Side-chain changes in a minibinder against an RNA 2',3'-cyclic phosphodiesterase

The target is an RNA 2',3'-cyclic phosphodiesterase from Desulfovibrionaceae.

Target sequence: MPRLFIGIGLPGAYRQSLNPLIKSLSGLTDASVNWSRPDAWHLTLKFLGETDEARIPAVKAALTAVDFTAFTLRAGGAGAFPDARRPKVLWLGLAEGGDQAATLARSIEDALAAVGIPREKKPFRPHLTLGRVRKPAPGDWTPVLDSAAAHKWPSFTVSLFTFWQSALAPEGAIHTPLAEFVAK

Starting binder sequence: DEELEDELYELFEENEVAYEMFYEFFERGADEEDLEDFLMRVFRRSKLDEEQVEIFRKVMIEYAEEAENQ

Computed backbone of the complex, before any changes:
Amino acid sequence: MPRLFIGIGLPGAYRQSLNPLIKSLSGLTDASVNWSRPDAWHLTLKFLGETDEARIPAVKAALTAVDFTAFTLRAGGAGAFPDARRPKVLWLGLAEGGDQAATLARSIEDALAAVGIPREKKPFRPHLTLGRVRKPAPGDWTPVLDSAAAHKWPSFTVSLFTFWQSALAPEGAIHTPLAEFVAK
Amino acid sequence: DEELEDELYELFEENEVAYEMFYEFFERGADEEDLEDFLMRVFRRSKLDEEQVEIFRKVMIEYAEEAENQ
């Protein structure tokens, strides 16, 4: 069954800065981390997970009805899930556009609920995943998170969102766009 | 628990679906209330046996309990 999600791709300026940032962060920890790759980097708006391929046409049709106005995003802040003491996911937050991203995520969720996709039980928490911690190492994650939070990101305009299929390959996840939906 | 994390790591080396489902749980902001439904999906989708799903459960409970206590 394909793994599906809906999200926002990141501009070239973000993708070009990612690997230098990761190199700096990886030098601050002995932990084993699967760091994000530029080609797969995105902001998730709705997770579908493993989804019956037969549902894809209905999902695409529902997403066509989602109406949104282009808005500005900018990354800022850093944190971890479930928390910084024993992180499994390291992330950047949003300094701009979080409310608009949340509104868009809600509209997507409403449209998908009408075609049988369950709603999330927890509030939308916009984030850009930097890395997934595989094996923790002893130590304080504060230097990693402080360094990540110090990086300055440019603003960019969100003018479309994408329905993605994710597949695992030897080098990591490969995301293939199934459809794009432009702001009005 | 370091031994439990090592068992989990070895499981991920052989089961990419289990790897993705594990991190999806955290990225979705899911918590202990979602755990049983999630573990049933892991059991059905990842081809893990019951003992391997129990490794998942134990690790996820540890993270959920630490998050709530701190």
């Amino acid at each position: 069954m394909p793994r599906l999600f809906i999200g926002i791709g990141l501009p070239g300026a973000y993708r070009q800065s990612l690997n230098p940032l990761i190199k700096s962060l990886s030098g601050l920890t002995d932990a084993s981390v699967n760091w994000s790759r530029p080609d797969a980097w995105h902001l998730t708006l709705k997770f579908l997970g493993e989804t019956d391929e037969a549902r894809i046409p209905a999902v695409k049709a529902a997403l066509t009805a989602v109406d949104f106005t282009a808005f500005t995003l900018r990354a800022g802040g850093a944190g971890a899930f479930p928390d910084a003491r024993r992180p499994k996911v390291l992330w950047l937050g949003l300094a701009e556009g979080g409310d608009q991203a949340a509104t868009l995520a809600r509209s997507i969720e409403d449209a998908l609920a009408a075609v049988g996709i369950p709603r999330e039980k927890k509030p939308f928490r916009p984030h850009l995943t930097l890395g997934r911690v595989r094996k923790p190492a002893p130590g304080d994650w504060t230097p990693v998170l402080d360094s990540a939070a110090a990086h300055k990101w440019p603003s960019f305009t969100v003018s479309l969102f994408t329905f993605w299929q994710s597949a695992l390959a030897p080098e990591g996840a490969i995301h293939t766009p199934l459809a794009e939906f432009v702001a009005k | 628990d370091e031994e439990l994390e090592d068992e989990l790591y070895e499981l991920f080396e052989e089961n990419e679906v289990a790897y993705e489902m594990f991190y999806e749980f955290f990225e979705r902001g899911a918590d202990e209330e979602d755990l049983e439904d999630f573990l049933m999906r892991v059991f059905r989708r990842s081809k893990l046996d019951e003992e391997q799903v129990e490794i998942f459960r134990k690790v996820m409970i540890e993270y959920a309990e630490e998050a709530e206590n701190q």

All structures and binding effects described here are computed predictions, and none has been measured.

The first variant changes binder Glu27 to Leu. In the starting design, the initial parent, this helix 2 glutamate lies against target Val89 and forms a salt bridge with target Arg132. The substitution is predicted to reduce affinity greatly, and no reliable bound structure emerges. Leucine cannot pair with arginine, so the lost charge is a likely cause.

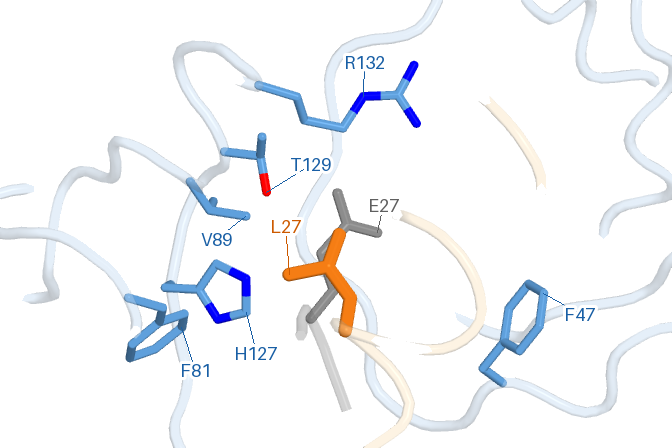
Binder Glu27 to Leu near target Val89 and Arg132, with the old side chain gray, the new one orange and target residues blue. The close-ups each come from a single predicted structure, whose polar contacts are dashed; only those that persist from model to model count as bonds in the text.

Binder Arg45, in helix 3, rests against target Glu50 and is changed to Phe. In the modelled complex, this is a strongly affinity-enhancing change. The ring keeps the Glu50 contact and also reaches target Met1, probably burying more nonpolar surface. Elsewhere, binder Glu20 gains contact with target Arg3, and binder Glu27 and Tyr63 gain hydrogen bonds to target Thr129 and Arg86, respectively. This variant becomes the parent.

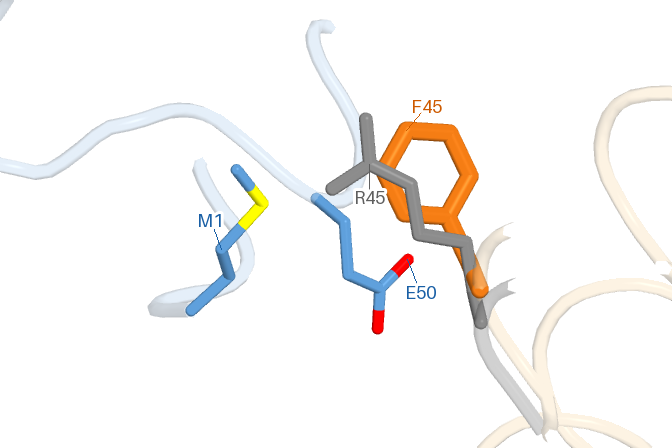
Binder Arg45 to Phe, with target Met1 and Glu50.

The next variant changes binder Glu27 to Trp and Gly29 to Trp. Glu27 now touches target Phe47, Val89, Thr129 and Arg132, while Gly29, in a loop, only grazes target Lys122 and Arg125. The predicted effect on binding is highly unfavorable, and the binder cannot be placed with confidence. Lost charge, added bulk or a less flexible loop could each contribute. The parent is kept.

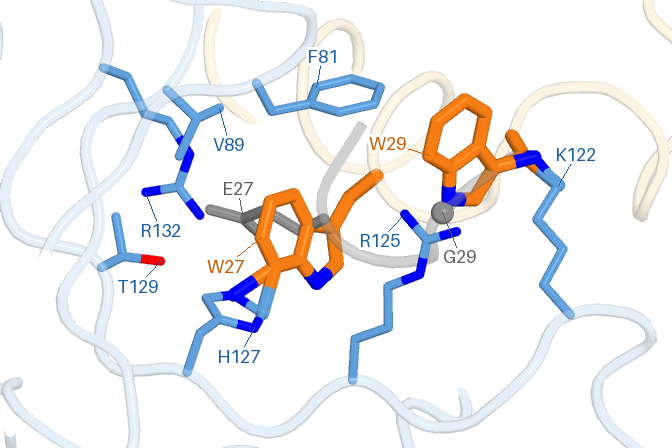
Binder Glu27 to Trp and Gly29 to Trp, with target Val89, Lys122, Arg125 and Arg132.

Binder Glu66, in helix 4, forms a salt bridge with target Arg86. With Glu66 to Asp, the binder is predicted to bind about as tightly. The shorter acid still reaches Arg86, which may be all that matters here, and its backbone hydrogen-bonds to target Arg85. The parent keeps Glu66.

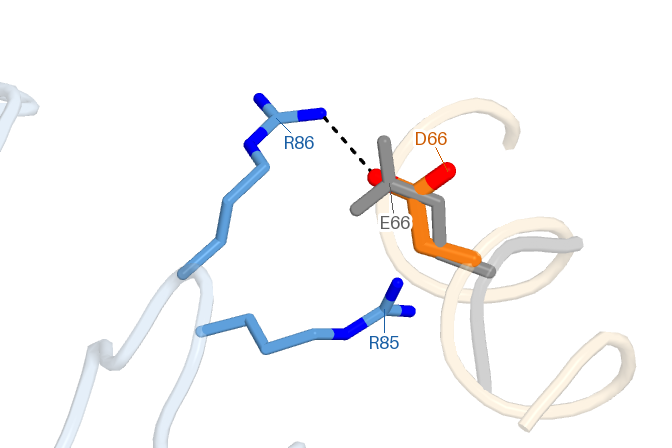
Binder Glu66 to Asp, with target Arg85 and Arg86.

Binder Phe45, which covers target Met1 and Glu50, is changed to Leu. The substitution reduces computed affinity. Leucine stays against Glu50 but misses Met1, suggesting that a nonpolar side chain also needs enough size to span this patch. Phe45 is retained.

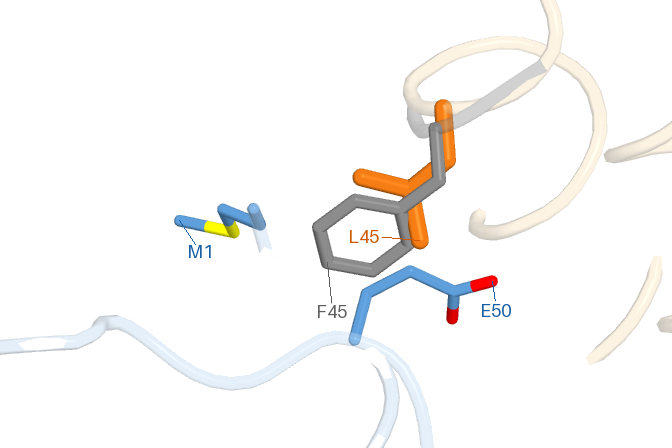
Binder Phe45 to Leu, with target Met1 and Glu50.

Binder Glu20 to Leu is combined with Phe45 to Ala. Glu20, in helix 2, touches target Arg3 and pairs with target Arg132, and Phe45 contacts target Met1 and Glu50. For the modelled complex, the combination is strongly affinity-reducing. Leu20 lies against target Leu168 instead, Ala45 scarcely reaches Glu50, and binder Glu33 loses its salt bridge to target Lys122. Lost charge pairing and lost packing may both be responsible, and neither change is kept.

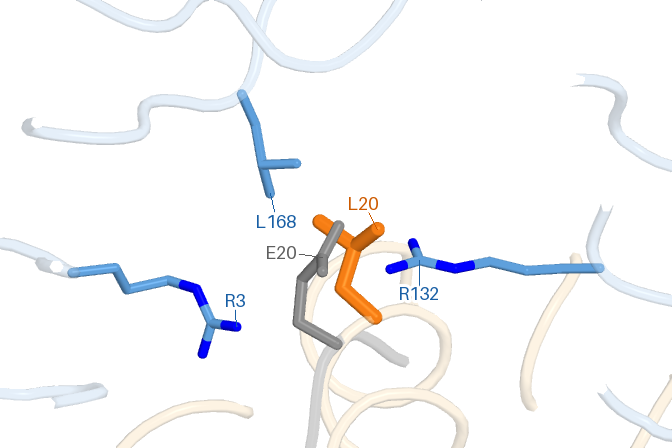
Binder Glu20 to Leu, with target Arg3, Arg132 and Leu168.

In helix 1, binder Glu5 forms salt bridges with target Arg86 and Lys88 and is changed to Asp. The predicted effect on binding is essentially null. Asp5 pairs only with Arg86, and binder Tyr9 loses hydrogen bonds to target Lys88 and the Arg134 backbone. New contacts may compensate, as binder Asp6 pairs with target Lys135 and binder Tyr19 meets target Arg132. The parent stays the same.

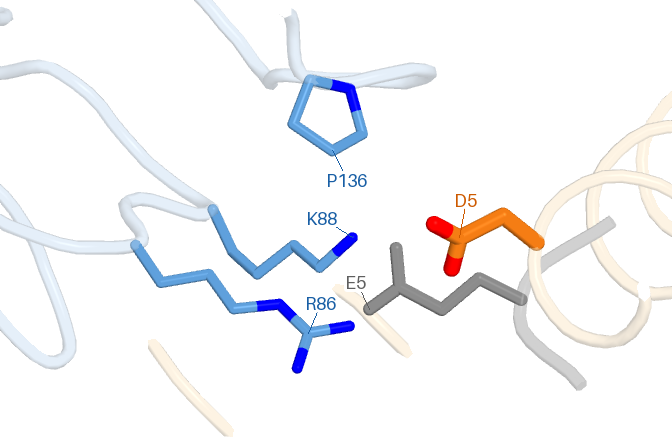
Binder Glu5 to Asp, with target Arg86, Lys88 and Pro136.

Binder Tyr9, also in helix 1, lies along target Arg134 and hydrogen-bonds to target Lys88 and the backbone of Val133 and Arg134. With Tyr9 to Trp, the binder appears just as tightly bound in the prediction. Tryptophan keeps the Arg134 packing without the hydrogen bonds, and binder Asp6 again pairs with target Lys135. The tyrosine hydroxyl thus seems dispensable, though the change is not adopted.

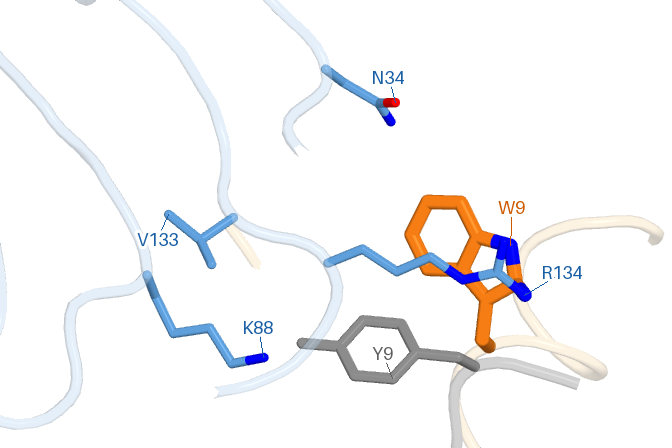
Binder Tyr9 to Trp, with target Lys88, Val133 and Arg134.

Another variant combines binder Glu5 to Ala with Phe45 to Ala. The glutamate pairs with target Arg86 and Lys88, and the ring sits on target Met1 and Glu50. The substitutions are predicted to reduce affinity greatly. Ala5 makes no lasting contact and Ala45 only brushes Glu50. Polar links also disappear from binder Tyr9, Glu33 and Tyr63 to target Lys88, Lys122 and Arg86, respectively. Since even leucine falls short at position 45, alanine there probably explains part of the loss, leaving the share of Glu5 unknown. The parent is retained.

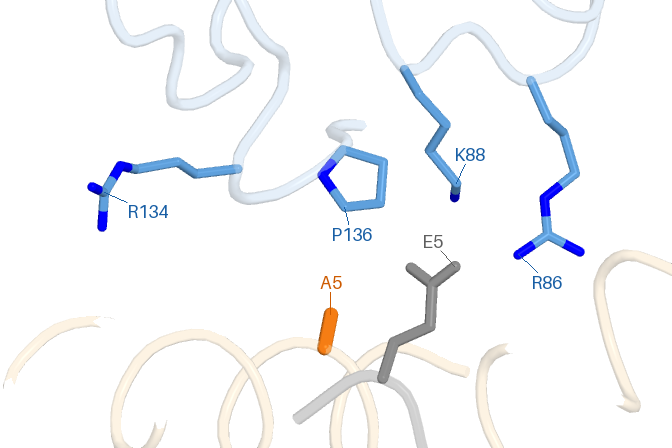
Binder Glu5 to Ala, with target Arg86 and Lys88.

Binder Phe22, in helix 2, leans on target Lys88 and is changed to Arg. The change is computed to be strongly affinity-reducing, and no dependable binding mode is found. An aromatic ring suits the hydrocarbon part of a lysine, whereas arginine plausibly repels its charge and may also disturb the binder's own packing. Phe22 stays.

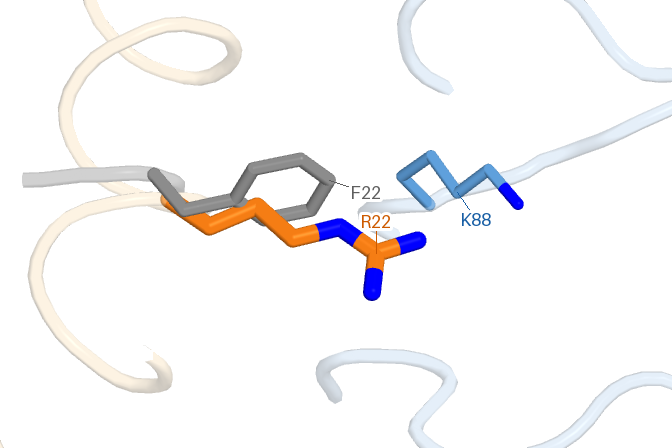
Binder Phe22 to Arg, with target Lys88.

Binder Glu27 to Asn replaces the acid that contacts target Phe47 and Val89, hydrogen-bonds to Thr129 and pairs with Arg132. The predicted effect on binding is highly unfavorable, again without a trustworthy complex. Asparagine is polar but shorter and uncharged. Taken with leucine and tryptophan, this suggests that the site needs glutamate's charge, perhaps with its reach. The parent keeps Glu27.

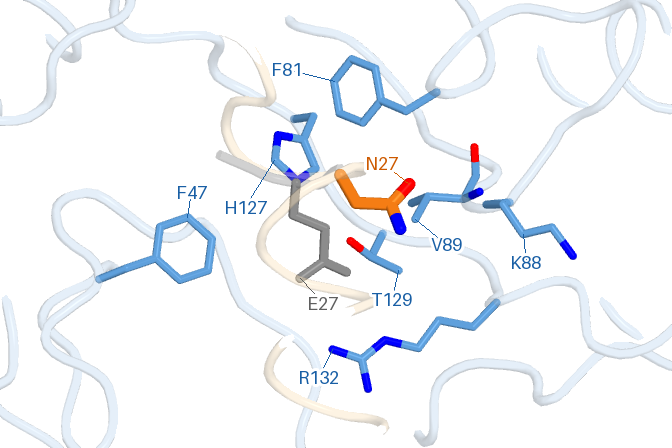
Binder Glu27 to Asn, laid onto the parent's pose, with target Val89, Thr129 and Arg132.

Binder Tyr9 to Glu is combined with Val17 to Leu. Tyr9 has its packing and hydrogen bonds around target Lys88, Val133 and Arg134, while Val17, in helix 2, touches target Glu50. With these changes, the binder is predicted to bind more tightly. Glu9 lies against target Arg134 and Lys135 and forms a salt bridge with Arg134, and Leu17 contacts target Arg3 and Leu168. Binder Tyr19 gains packing with target Arg132 and Arg134, as does binder Glu62 with target Arg86, while binder Glu20 and Glu27 lose contact with target Arg3 and Phe47, respectively. Better charge matching and nonpolar contact may both help, but neither change is tested alone. This variant becomes the parent.

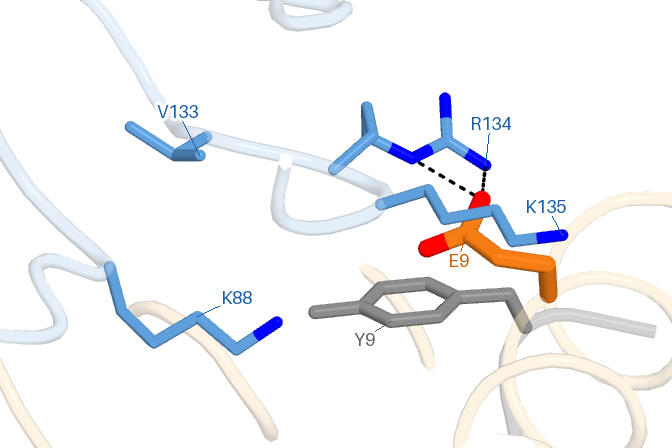
Binder Tyr9 to Glu, with target Lys88, Arg134 and Lys135.

Binder Glu62, in helix 4, lies along target Arg86 and pairs with its charge. The Glu62 to Asp substitution is about neutral for predicted affinity. Aspartate gives up the packing but holds the salt bridge, so charge seems to count for more than length. The parent is unchanged.

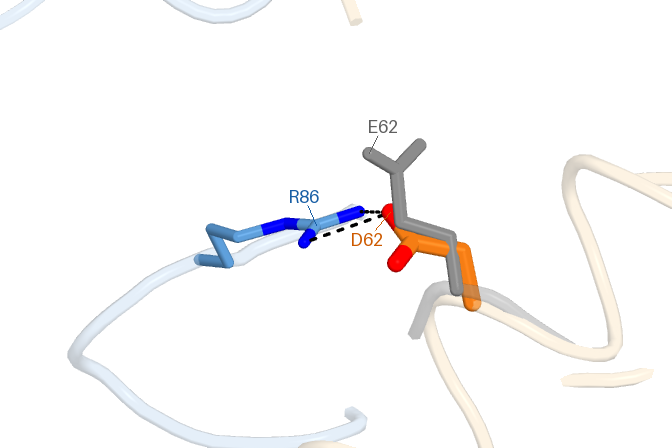
Binder Glu62 to Asp, with target Arg86.

Binder Glu66 to Asp is tried on the current parent, where Glu66 packs and pairs with target Arg86 and its backbone hydrogen-bonds to target Arg85. In the modelled complex, the change is roughly affinity-neutral. Asp66 keeps the salt bridge but approaches the like charge of target Asp83. Binder Glu62 and Gln70 lose packing against target Arg86 and Arg85, respectively, and binder Tyr63 loses a hydrogen bond to target Lys88. The contacts do not explain why this costs so little. Glu66 is retained.

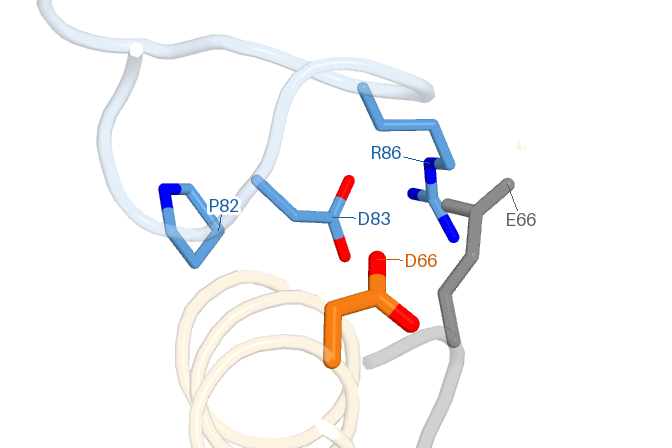
Binder Glu66 to Asp, with the parent laid onto the new pose, beside target Pro82, Asp83 and Arg86.

Binder Glu27 to Asn is combined with Arg28 to Lys. Glu27 contacts target Val89 and Arg132, and its helix 2 neighbor Arg28 lies on target Phe47 and pairs with target Glu120. The computed effect on binding is highly unfavorable, and the binder's position is uncertain. Asn27 alone does similar harm in the earlier parent, so it probably suffices here, and Lys28 cannot be judged. Neither change is kept.

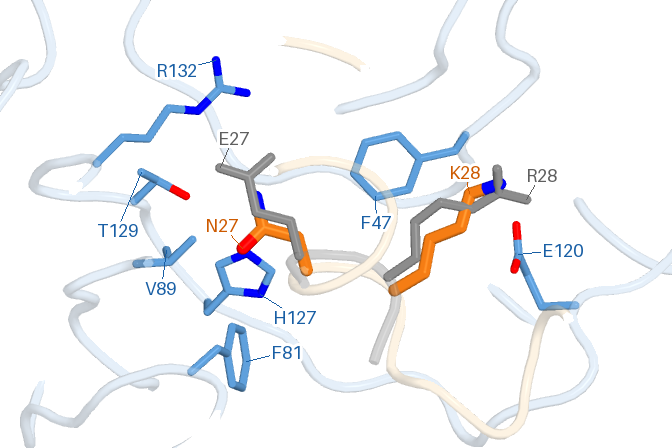
Binder Glu27 to Asn and Arg28 to Lys, laid onto the parent's pose, with target Phe47, Glu120 and Arg132.

The best design overall carries Tyr9 to Glu, Val17 to Leu and Arg45 to Phe. It has a confidently modelled interface and is predicted to bind far better than the starting design.

Final binder sequence: DEELEDELEELFEENELAYEMFYEFFERGADEEDLEDFLMRVFRFSKLDEEQVEIFRKVMIEYAEEAENQ

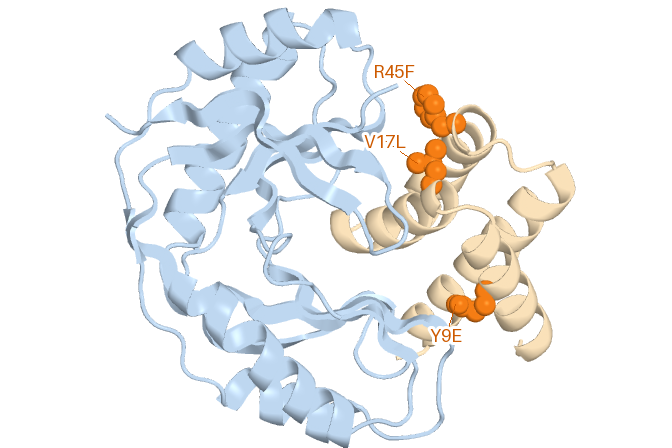
The final complex, with the target pale blue, the binder pale orange and the side chains that differ from the start as orange spheres.

Against this largely basic surface, the predictions favor a binder that combines acids with well-placed nonpolar side chains. The clearest preferences are for binder Glu27 facing target Arg132, Phe22 against target Lys88, and Phe45 spanning target Met1 and Glu50. Binder Glu9 beside target Arg134 and Leu17 beside target Leu168 are favored as a pair. Either glutamate or aspartate serves at binder positions 5, 62 and 66, around target Arg86. Binder Tyr19, Tyr23, Phe26 and Tyr63 supply further aromatic contacts but remain untested. The changes to avoid are an uncharged residue at binder position 27, arginine at 22, and arginine or a smaller aliphatic side chain in place of the ring at 45.